# Reading a nanobody interface on a DUF6930 protein

A glutamate projects from a helix of the target, a DUF6930 domain-containing protein from Pseudomonadota, and the starting nanobody gathers its CDR2 loop around it. Every structure and outcome described here is computed, and none has been measured.

Target sequence: MPIEPSDYAHNEAWLLFQLNEAPVMTEADGDFNAMAIMEVATGMIFGMELVQVSMSGLPEFLSRKLLADAEGQSGSRPQKLFIATEYHADDLVKVAEAMGIEVERVPAKDLSGITQEAREGFAAHVSGGRIQ

Starting nanobody: QVQLVESGGRLVQTGGSLRLSCAASGDIFGLYAMGWFRQAPGKEREFVAAIRPSRGTTYYADSVAGRFTISRDNAKNTVALQMNSLKPEDTAIYYCAAQQFVGLLRVKLYWGQGTQVTVSS

A model of the two together, with the target as the first chain:
Amino acid sequence: MPIEPSDYAHNEAWLLFQLNEAPVMTEADGDFNAMAIMEVATGMIFGMELVQVSMSGLPEFLSRKLLADAEGQSGSRPQKLFIATEYHADDLVKVAEAMGIEVERVPAKDLSGITQEAREGFAAHVSGGRIQ
Amino acid sequence: QVQLVESGGRLVQTGGSLRLSCAASGDIFGLYAMGWFRQAPGKEREFVAAIRPSRGTTYYADSVAGRFTISRDNAKNTVALQMNSLKPEDTAIYYCAAQQFVGLLRVKLYWGQGTQVTVSS
């Protein structure tokens, strides 16, 4: 069942998703994925972290930073965090549950609709040449 | 920096309509989302509506769905909130908000100064 913004109150639910379509390439440190937290009801992005493509997911320290930054920007914690079943996020799940956030795994296809414009917006931002 | 300027707040009667406007200016590169929040006296700020720049997808709080319409003028980087069937419960300061991608590591949130909407019975 696709995740629908209208089914959620503000800050009731967040989701974790990969913001970039193509790897973010660097000269010195290899390629990265940008992992982001979206607030479901508004589609606003409250947290973002780079993780190396070679890693199998978000390590604990980035998971802690990502969730803490999102809480700081949004002003509160959600009741629920959606994560694609296909994304390896064991450390993030542990951190979220320790914060009292219920994690719910959903098929990636159920997140694609709500995240599509954010991914397009980030791609346009990256291609605009302001990132070196 | 992005600057947000709201306009259009005023006193209206219950059942009336009002159109708010918000213009974004400054370094608008990477601007991702624009929307409206409101805060009534003694209450926490609450989400009202948001719109995306690319496809124009809209998001609404349950309390305003069907009565309020958010729209965007891409050429002017302006969003508007058409408020119909206004109720006394809609009385609040309405704040424009925007998010901007900055570099690879940040999304910044900006707020306007607010515009007062008062709905009388």

Numbering runs sequentially along each chain, with no antibody scheme. The glutamate is the target's E117. Nearby, a target loop from T42 to I45 offers backbone groups for hydrogen bonding, while target L19, I45, G121, F122 and H125 surround the nanobody's F101. Each step mutates the baseline, the best nanobody so far, and is compared with it.

## 1. Position 103

What follows from changing G to I at position 103, in CDR3?

The design ranks far worse, and glycine stays. Its backbone hydrogen-bonds to target H125, whereas isoleucine lies against target Q132. Binder Y32, F101 and L104 also lose contacts with target G43, L19 and V24, respectively. The branched side chain probably disturbs a loop shape that flexible glycine allows.

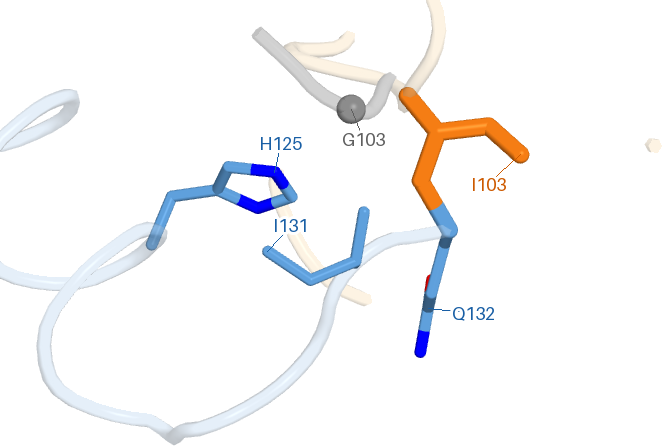
G to I at position 103, with the old residue in gray, the new side chain in orange and target H125, I131 and Q132 in blue. In every panel, a dashed line is a polar contact in that particular model; the discussion ignores those that don't recur across predictions.

## 2. Positions 29, 32, 101 and 105

How does the nanobody fare with F to E at position 29, Y to R at 32, F to M at 101 and L to Y at 105?

The predicted effect is strongly negative, so the set is dropped. No reliable pose emerges. The mutations remove the binder rings that lie against target H125, I45 and their neighbors, a plausible cost, though no single change can be blamed.

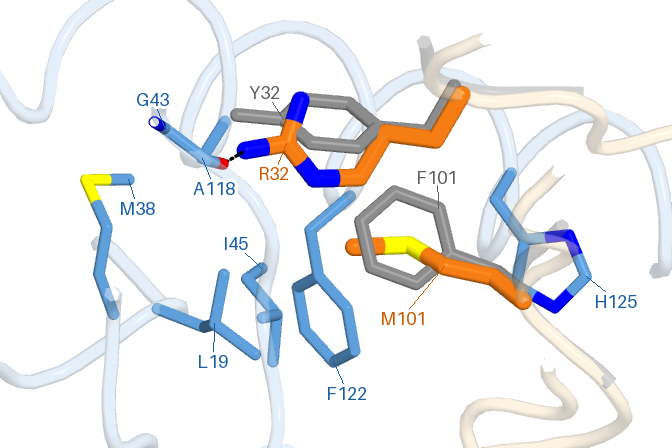
F to M at position 101 and Y to R at 32, with target L19, I45, F122 and H125.

## 3. Position 32

What does Y to K at position 32, in CDR1, do alone?

It ranks far worse and is discarded. Tyrosine hydrogen-bonds to the backbone of target G43 and rests on target I45 and A118; with lysine, the nanobody cannot be placed confidently. A positive charge may be poorly tolerated beside these nonpolar residues, which would also fit the arginine in step 2.

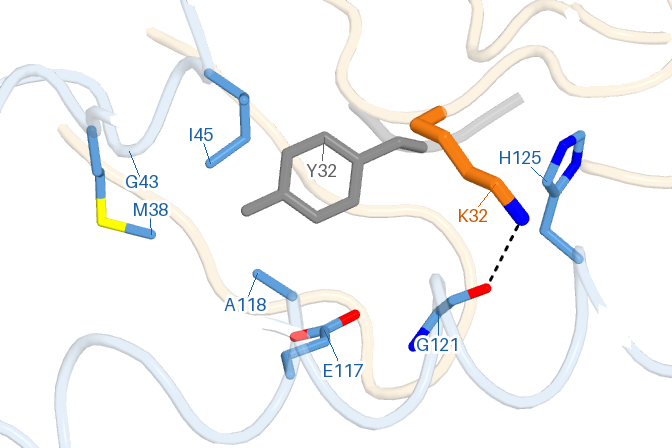
Y to K at position 32, near target G43, I45 and A118.

## 4. Position 29

Does F to I at position 29, in CDR1, change the ranking?

The ranking is about the same, and the baseline stands. Phenylalanine touches target H125 and G128, while the smaller isoleucine finds no steady partner. In this design, those ring contacts appear dispensable.

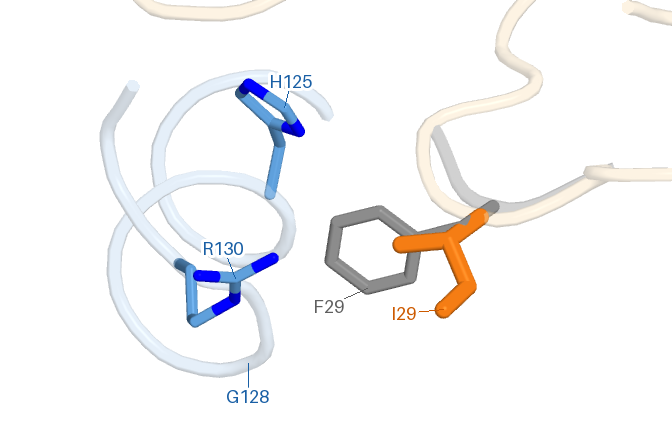
F to I at position 29, with target H125, G128 and R130.

## 5. Positions 56 and 104

What comes of pairing G to L at position 56 with L to V at 104?

The predicted effect is roughly neutral, and neither is kept. Binder position 56 trades a backbone hydrogen bond to target E117 for a glancing touch. Valine retains leucine's contact with target V24 and adds target L50 and I131, while binder R55 and L109 lose target Q116 and M44, respectively. Gains and losses may cancel.

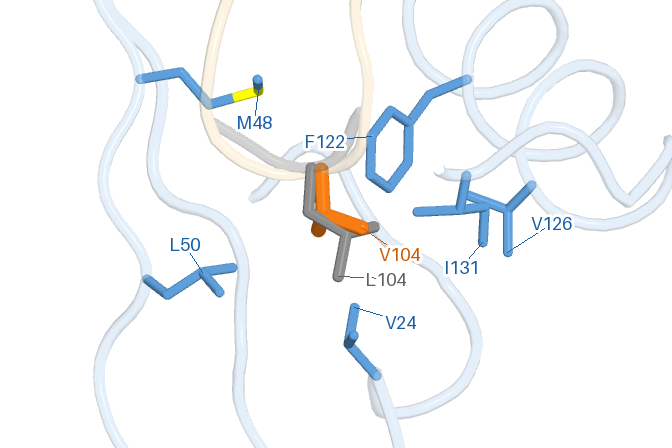
L to V at position 104, among target V24, L50 and I131.

## 6. Positions 33 and 105

Where does A to Y at position 33, with L to S at 105, leave the design?

It ranks better and becomes the baseline. Alanine has no steady target contact, but tyrosine reaches target T42, G43 and M44 and hydrogen-bonds to the T42 backbone. Serine touches target L50 just as leucine does, and binder Y32 shifts its hydrogen bond from the backbone of target G43 to that of I45. The new ring is a plausible source of the gain, although neither mutation is tested alone.

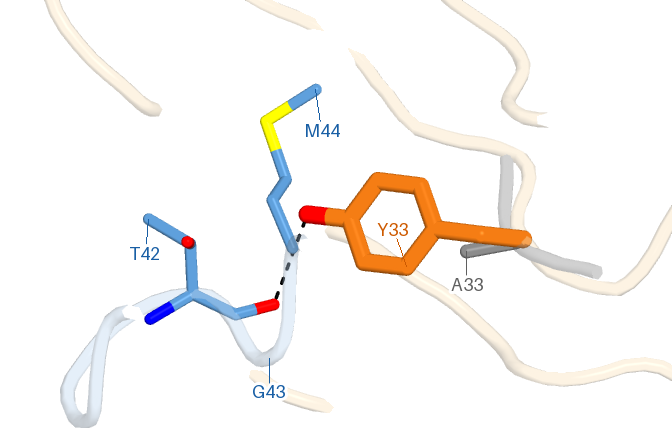
A to Y at position 33, beside target T42, G43 and M44.

## 7. Positions 55, 59, 101 and 106

What is the effect of R to H at position 55, Y to T at 59, F to T at 101 and R to M at 106?

This variant ranks far worse and is set aside. Its pose is uncertain. In the baseline, binder R55 forms a salt bridge with target E120, binder Y59 covers target P5, T42 and G43, and binder F101 fills its largely nonpolar pocket. Any of these losses could matter, probably more than replacing binder R106, which only grazes target M48.

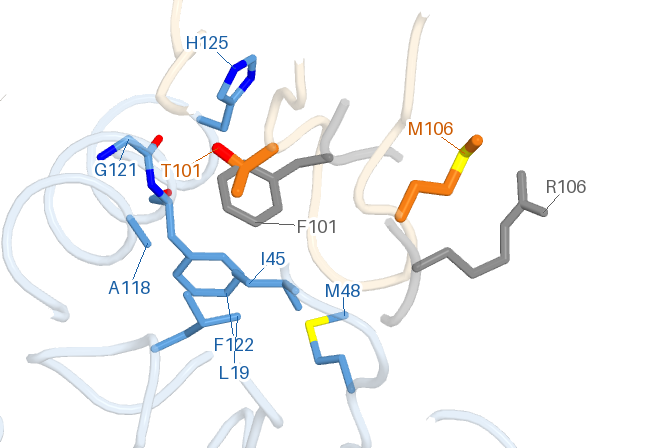
F to T at position 101 and R to M at 106, with target L19, I45, M48 and F122.

## 8. Position 99

How does Q to F at position 99, in CDR3, turn out?

The predicted effect is large and negative, so glutamine remains. It lies against target M44 and hydrogen-bonds to the backbone of target I45, whereas the variant has no dependable pose. Phenylalanine's side chain cannot form such a bond and may also be too bulky here.

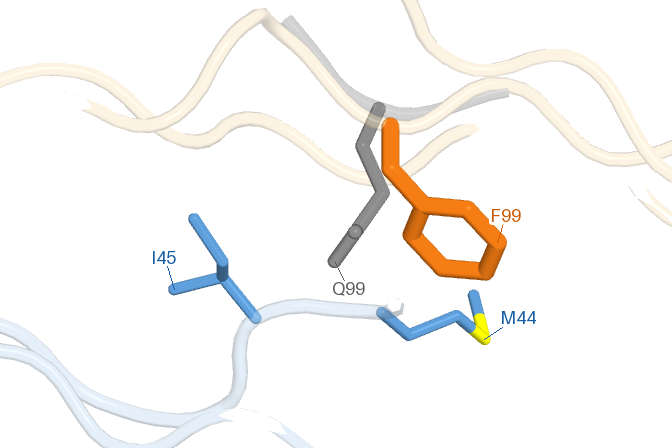
Q to F at position 99, with the variant laid onto the earlier design's pose beside target M44 and I45.

## 9. Position 54

What happens with S to R at position 54, in CDR2?

The predicted effect is positive, and arginine joins the baseline. Serine's side-chain hydrogen bond to target E117 disappears, as does the backbone bond from binder G56. Arginine keeps this position's own backbone bond and packing with E117 and extends to target E120. A long, positive side chain plausibly suits this acidic helix face, although it shows no salt bridge.

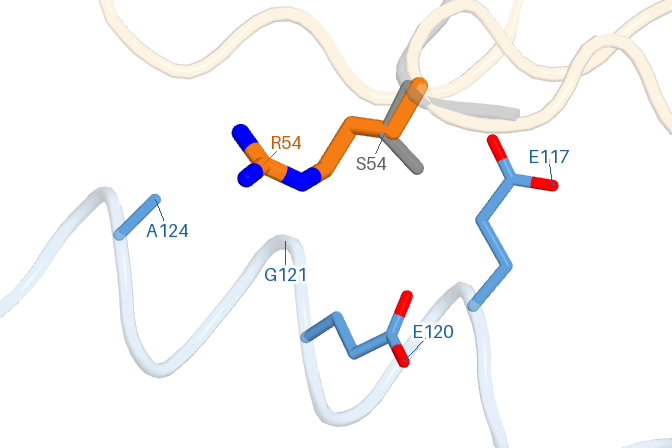
S to R at position 54, alongside target E117, E120, G121 and A124.

## 10. Position 31

How does L to D at position 31, in CDR1, compare?

It ranks about level with the baseline and is not adopted. Leucine has no steady contact, while aspartate touches target G121, and binder Q99 gains packing against target I45. Perhaps offsetting this, binder D27 loses its salt bridge with target R130, and binder F29 leaves target H125 and G128.

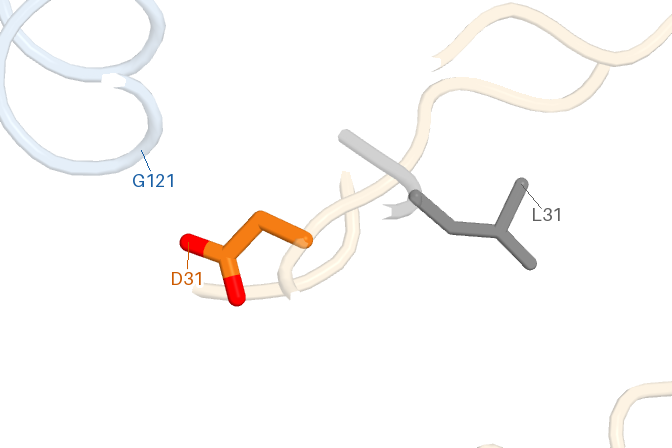
L to D at position 31, near target G121.

## 11. Position 29

What does F to I at position 29 do on the present baseline?

Here it ranks worse, and phenylalanine is retained. The ring now touches target R130 as well as H125 and G128, while isoleucine again has no steady partner. Binder Y32 also loses its bond to the target I45 backbone, and binder R54 loses target E120. These wider losses may explain the difference from step 4.

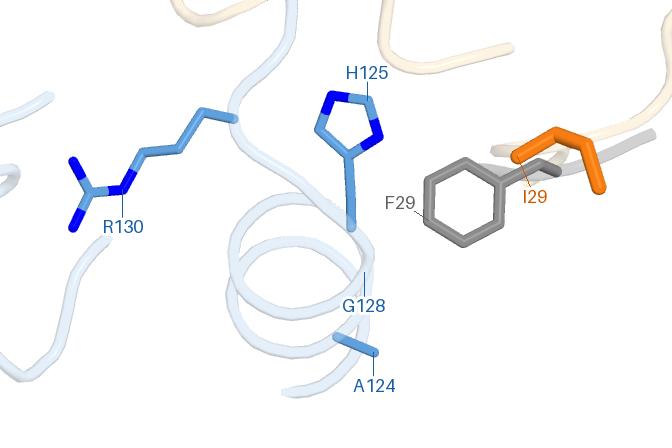
F to I at position 29, with target A124, H125, G128 and R130.

## 12. Positions 28, 29, 31 and 109

What results from combining I to T at position 28, F to I at 29, L to D at 31 and L to T at 109?

The combination ranks better, and all four mutations are carried forward. Binder positions 28 and 31 have no steady contact before or after, position 29 loses its contacts, and position 109 stays against target M44.

Elsewhere, the binder's framework gains contacts with target H10, through packing by F37 and a backbone hydrogen bond from F47. Binder Q99 gains packing against target I45, while binder Y32 lets go of that residue and binder R54 loses its backbone bond to target E117. The nanobody may be settling differently, but the contacts do not clearly explain the gain or assign it to one mutation.

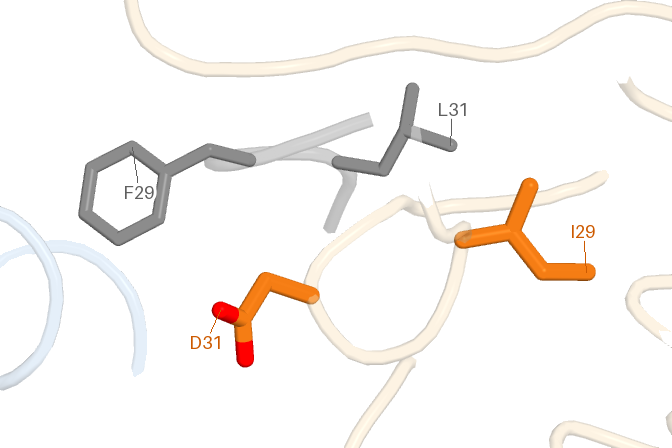
F to I at position 29 and L to D at 31, with the old binder laid onto the new pose and no target residue close enough to draw.

## 13. Positions 33, 52, 104 and 106

How do Y to S at position 33, R to T at 52, L to A at 104 and R to E at 106 fare together?

Their predicted effect is strongly negative, leaving the baseline unchanged. Serine loses tyrosine's hold on target T42, G43 and M44. Threonine hydrogen-bonds to target E117 in place of arginine's bond to the target G43 backbone. Alanine keeps target I131 but loses V24, and position 106 still only brushes target M48. New backbone bonds from binder R54 and R55 to target E117 apparently cannot make up for what the shorter side chains give up.

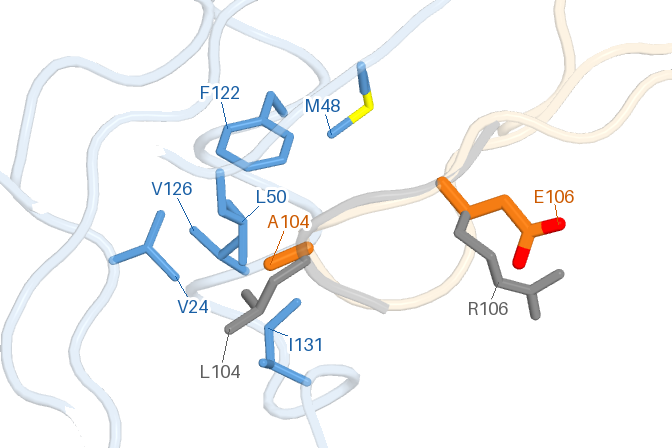
L to A at position 104 and R to E at 106, with target V24, M48, L50 and I131.

## 14. Positions 52, 53, 99 and 105

What about R to K at position 52, P to F at 53, Q to A at 99 and S to M at 105?

The design ranks far worse and is not kept. It yields no trustworthy pose. Binder R52 and Q99 normally hydrogen-bond to the target backbone at G43 and I45; lysine may miss the first bond, and alanine cannot make the second. Replacing the rigid proline near target E117, or enlarging the serine against target L50, could also contribute.

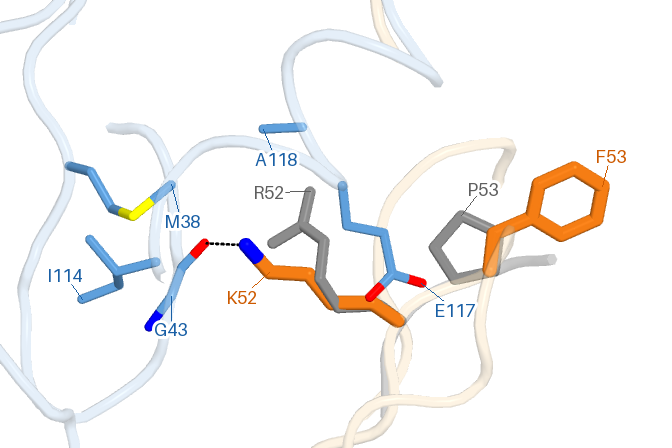
R to K at position 52 and P to F at 53, near target G43, I114 and E117.

## 15. Positions 33, 53, 59 and 106

Where does a variant with Y to R at position 33, P to Y at 53, Y to L at 59 and R to K at 106 rank?

It ranks far worse, so the baseline holds. Arginine at 33 preserves the bond to the target T42 backbone but loses packing with target T42 and M44. Leucine no longer reaches target G43, and binder R52 loses its bond there. Tyrosine at 53 gains contacts with target E117 and G121, while position 106 remains marginal. As in step 13, gains on the target's helix seem not to repay losses on its loop.

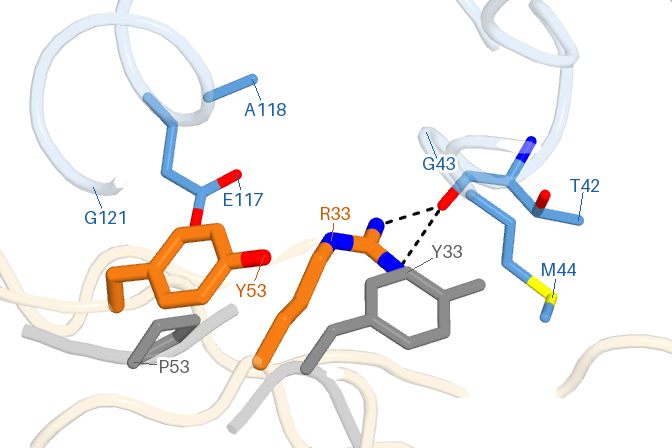
Y to R at position 33 and P to Y at 53, with target T42, G43, M44, E117 and G121.

## 16. Positions 55 and 101

What do R to Q at position 55 and F to L at 101 bring?

They have a large negative predicted effect, and both are dropped. The nanobody's placement becomes uncertain. Neutral glutamine cannot reproduce arginine's salt bridge with target E120, and leucine may underfill the space that phenylalanine occupies among target L19, I45, M48, G121, F122 and H125. The two effects cannot be separated.

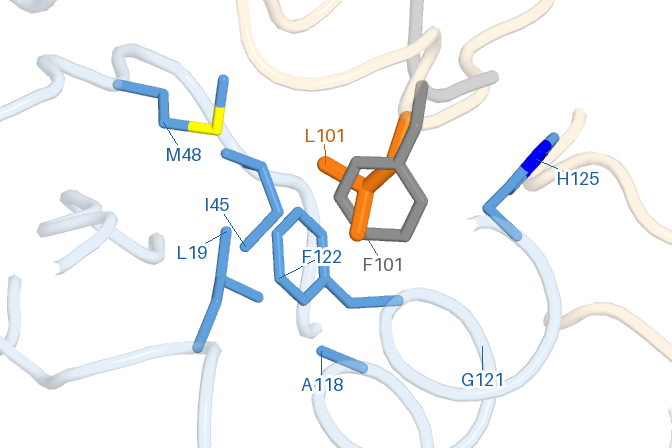
F to L at position 101, among target L19, I45, M48, F122 and H125.

## 17. Position 104

Does L to I at position 104, in CDR3, make a difference?

The predicted effect is about neutral, and leucine stays. Both side chains touch target V24, with isoleucine exchanging target I131 for L50. Together with the valine in step 5, this suggests that the patch accepts several branched nonpolar shapes.

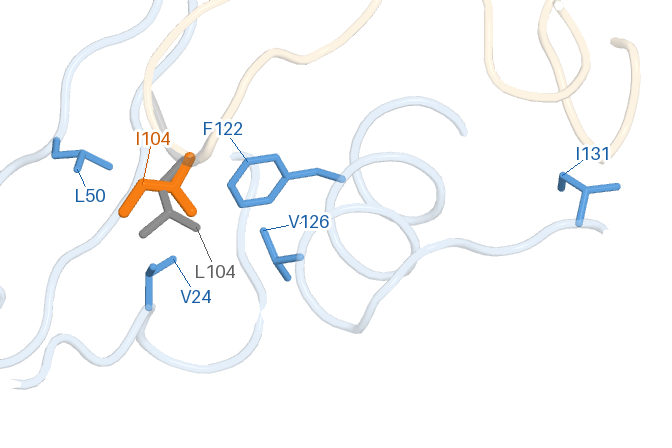
L to I at position 104, beside target V24, L50 and I131.

## 18. Positions 33 and 50

How does the design respond to Y to W at position 33 with A to M at 50?

It ranks far worse, and the pair is rejected. Tryptophan keeps tyrosine's contacts with target T42 and M44 but loses G43, while methionine presses against T42, which alanine hardly reaches. Binder R52 loses its bond to the target G43 backbone, and the framework contacts gained with target H10 in step 12 disappear. The combined bulk may push neighboring residues out of place.

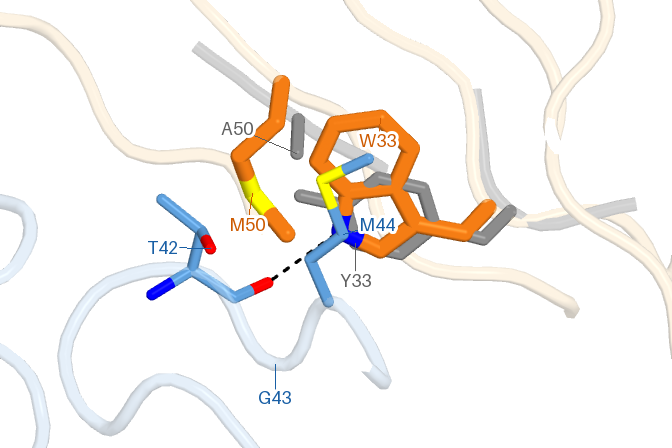
Y to W at position 33 and A to M at 50, against target T42, G43 and M44.

## The resulting design

The best design overall comes from step 12 and ranks far better than the start. It carries I to T at position 28, F to I at 29, L to D at 31, A to Y at 33, S to R at 54, L to S at 105 and L to T at 109.

Final sequence: QVQLVESGGRLVQTGGSLRLSCAASGDTIGDYYMGWFRQAPGKEREFVAAIRPRRGTTYYADSVAGRFTISRDNAKNTVALQMNSLKPEDTAIYYCAAQQFVGLSRVKTYWGQGTQVTVSS

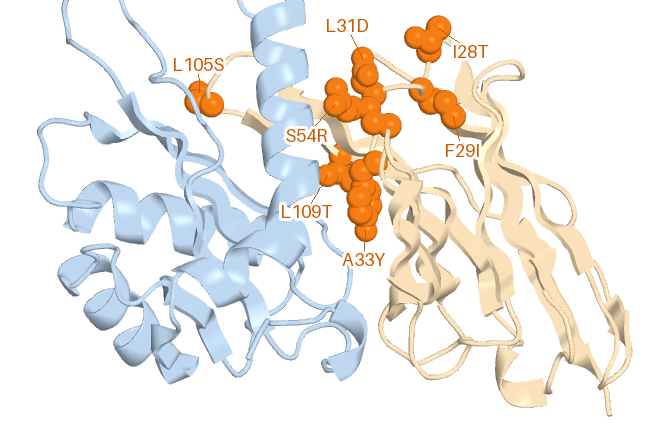
The whole final complex, with the target in pale blue, the binder in pale orange and side chains that differ from the start as orange spheres.

## What this target wants from a binder

The predictions favor a binder that both covers the target's T42 to I45 loop and hydrogen-bonds to its backbone. Binder Y33, R52 and Q99 supply those bonds, Y59 adds aromatic packing, and framework F37 and F47 extend the interface to target H10.

Against the target's acidic E117 and E120, they favor a positive, polar CDR2, with arginines at 52, 54 and 55 and threonine at 57. In CDR3, they favor phenylalanine at 101, glycine at 103 and a branched nonpolar residue at 104. Every variant lacking F101 ranks far worse, though each carries other mutations too. Small polar residues are accepted at binder positions 105 and 109, while the effect of changing position 29 depends on the surrounding sequence.

The predictions most directly disfavor lysine at binder position 32, phenylalanine at 99 and isoleucine at 103. The combined mutations also argue against crowding positions 33 and 50, and against giving up contacts with the target's loop for more on its helix.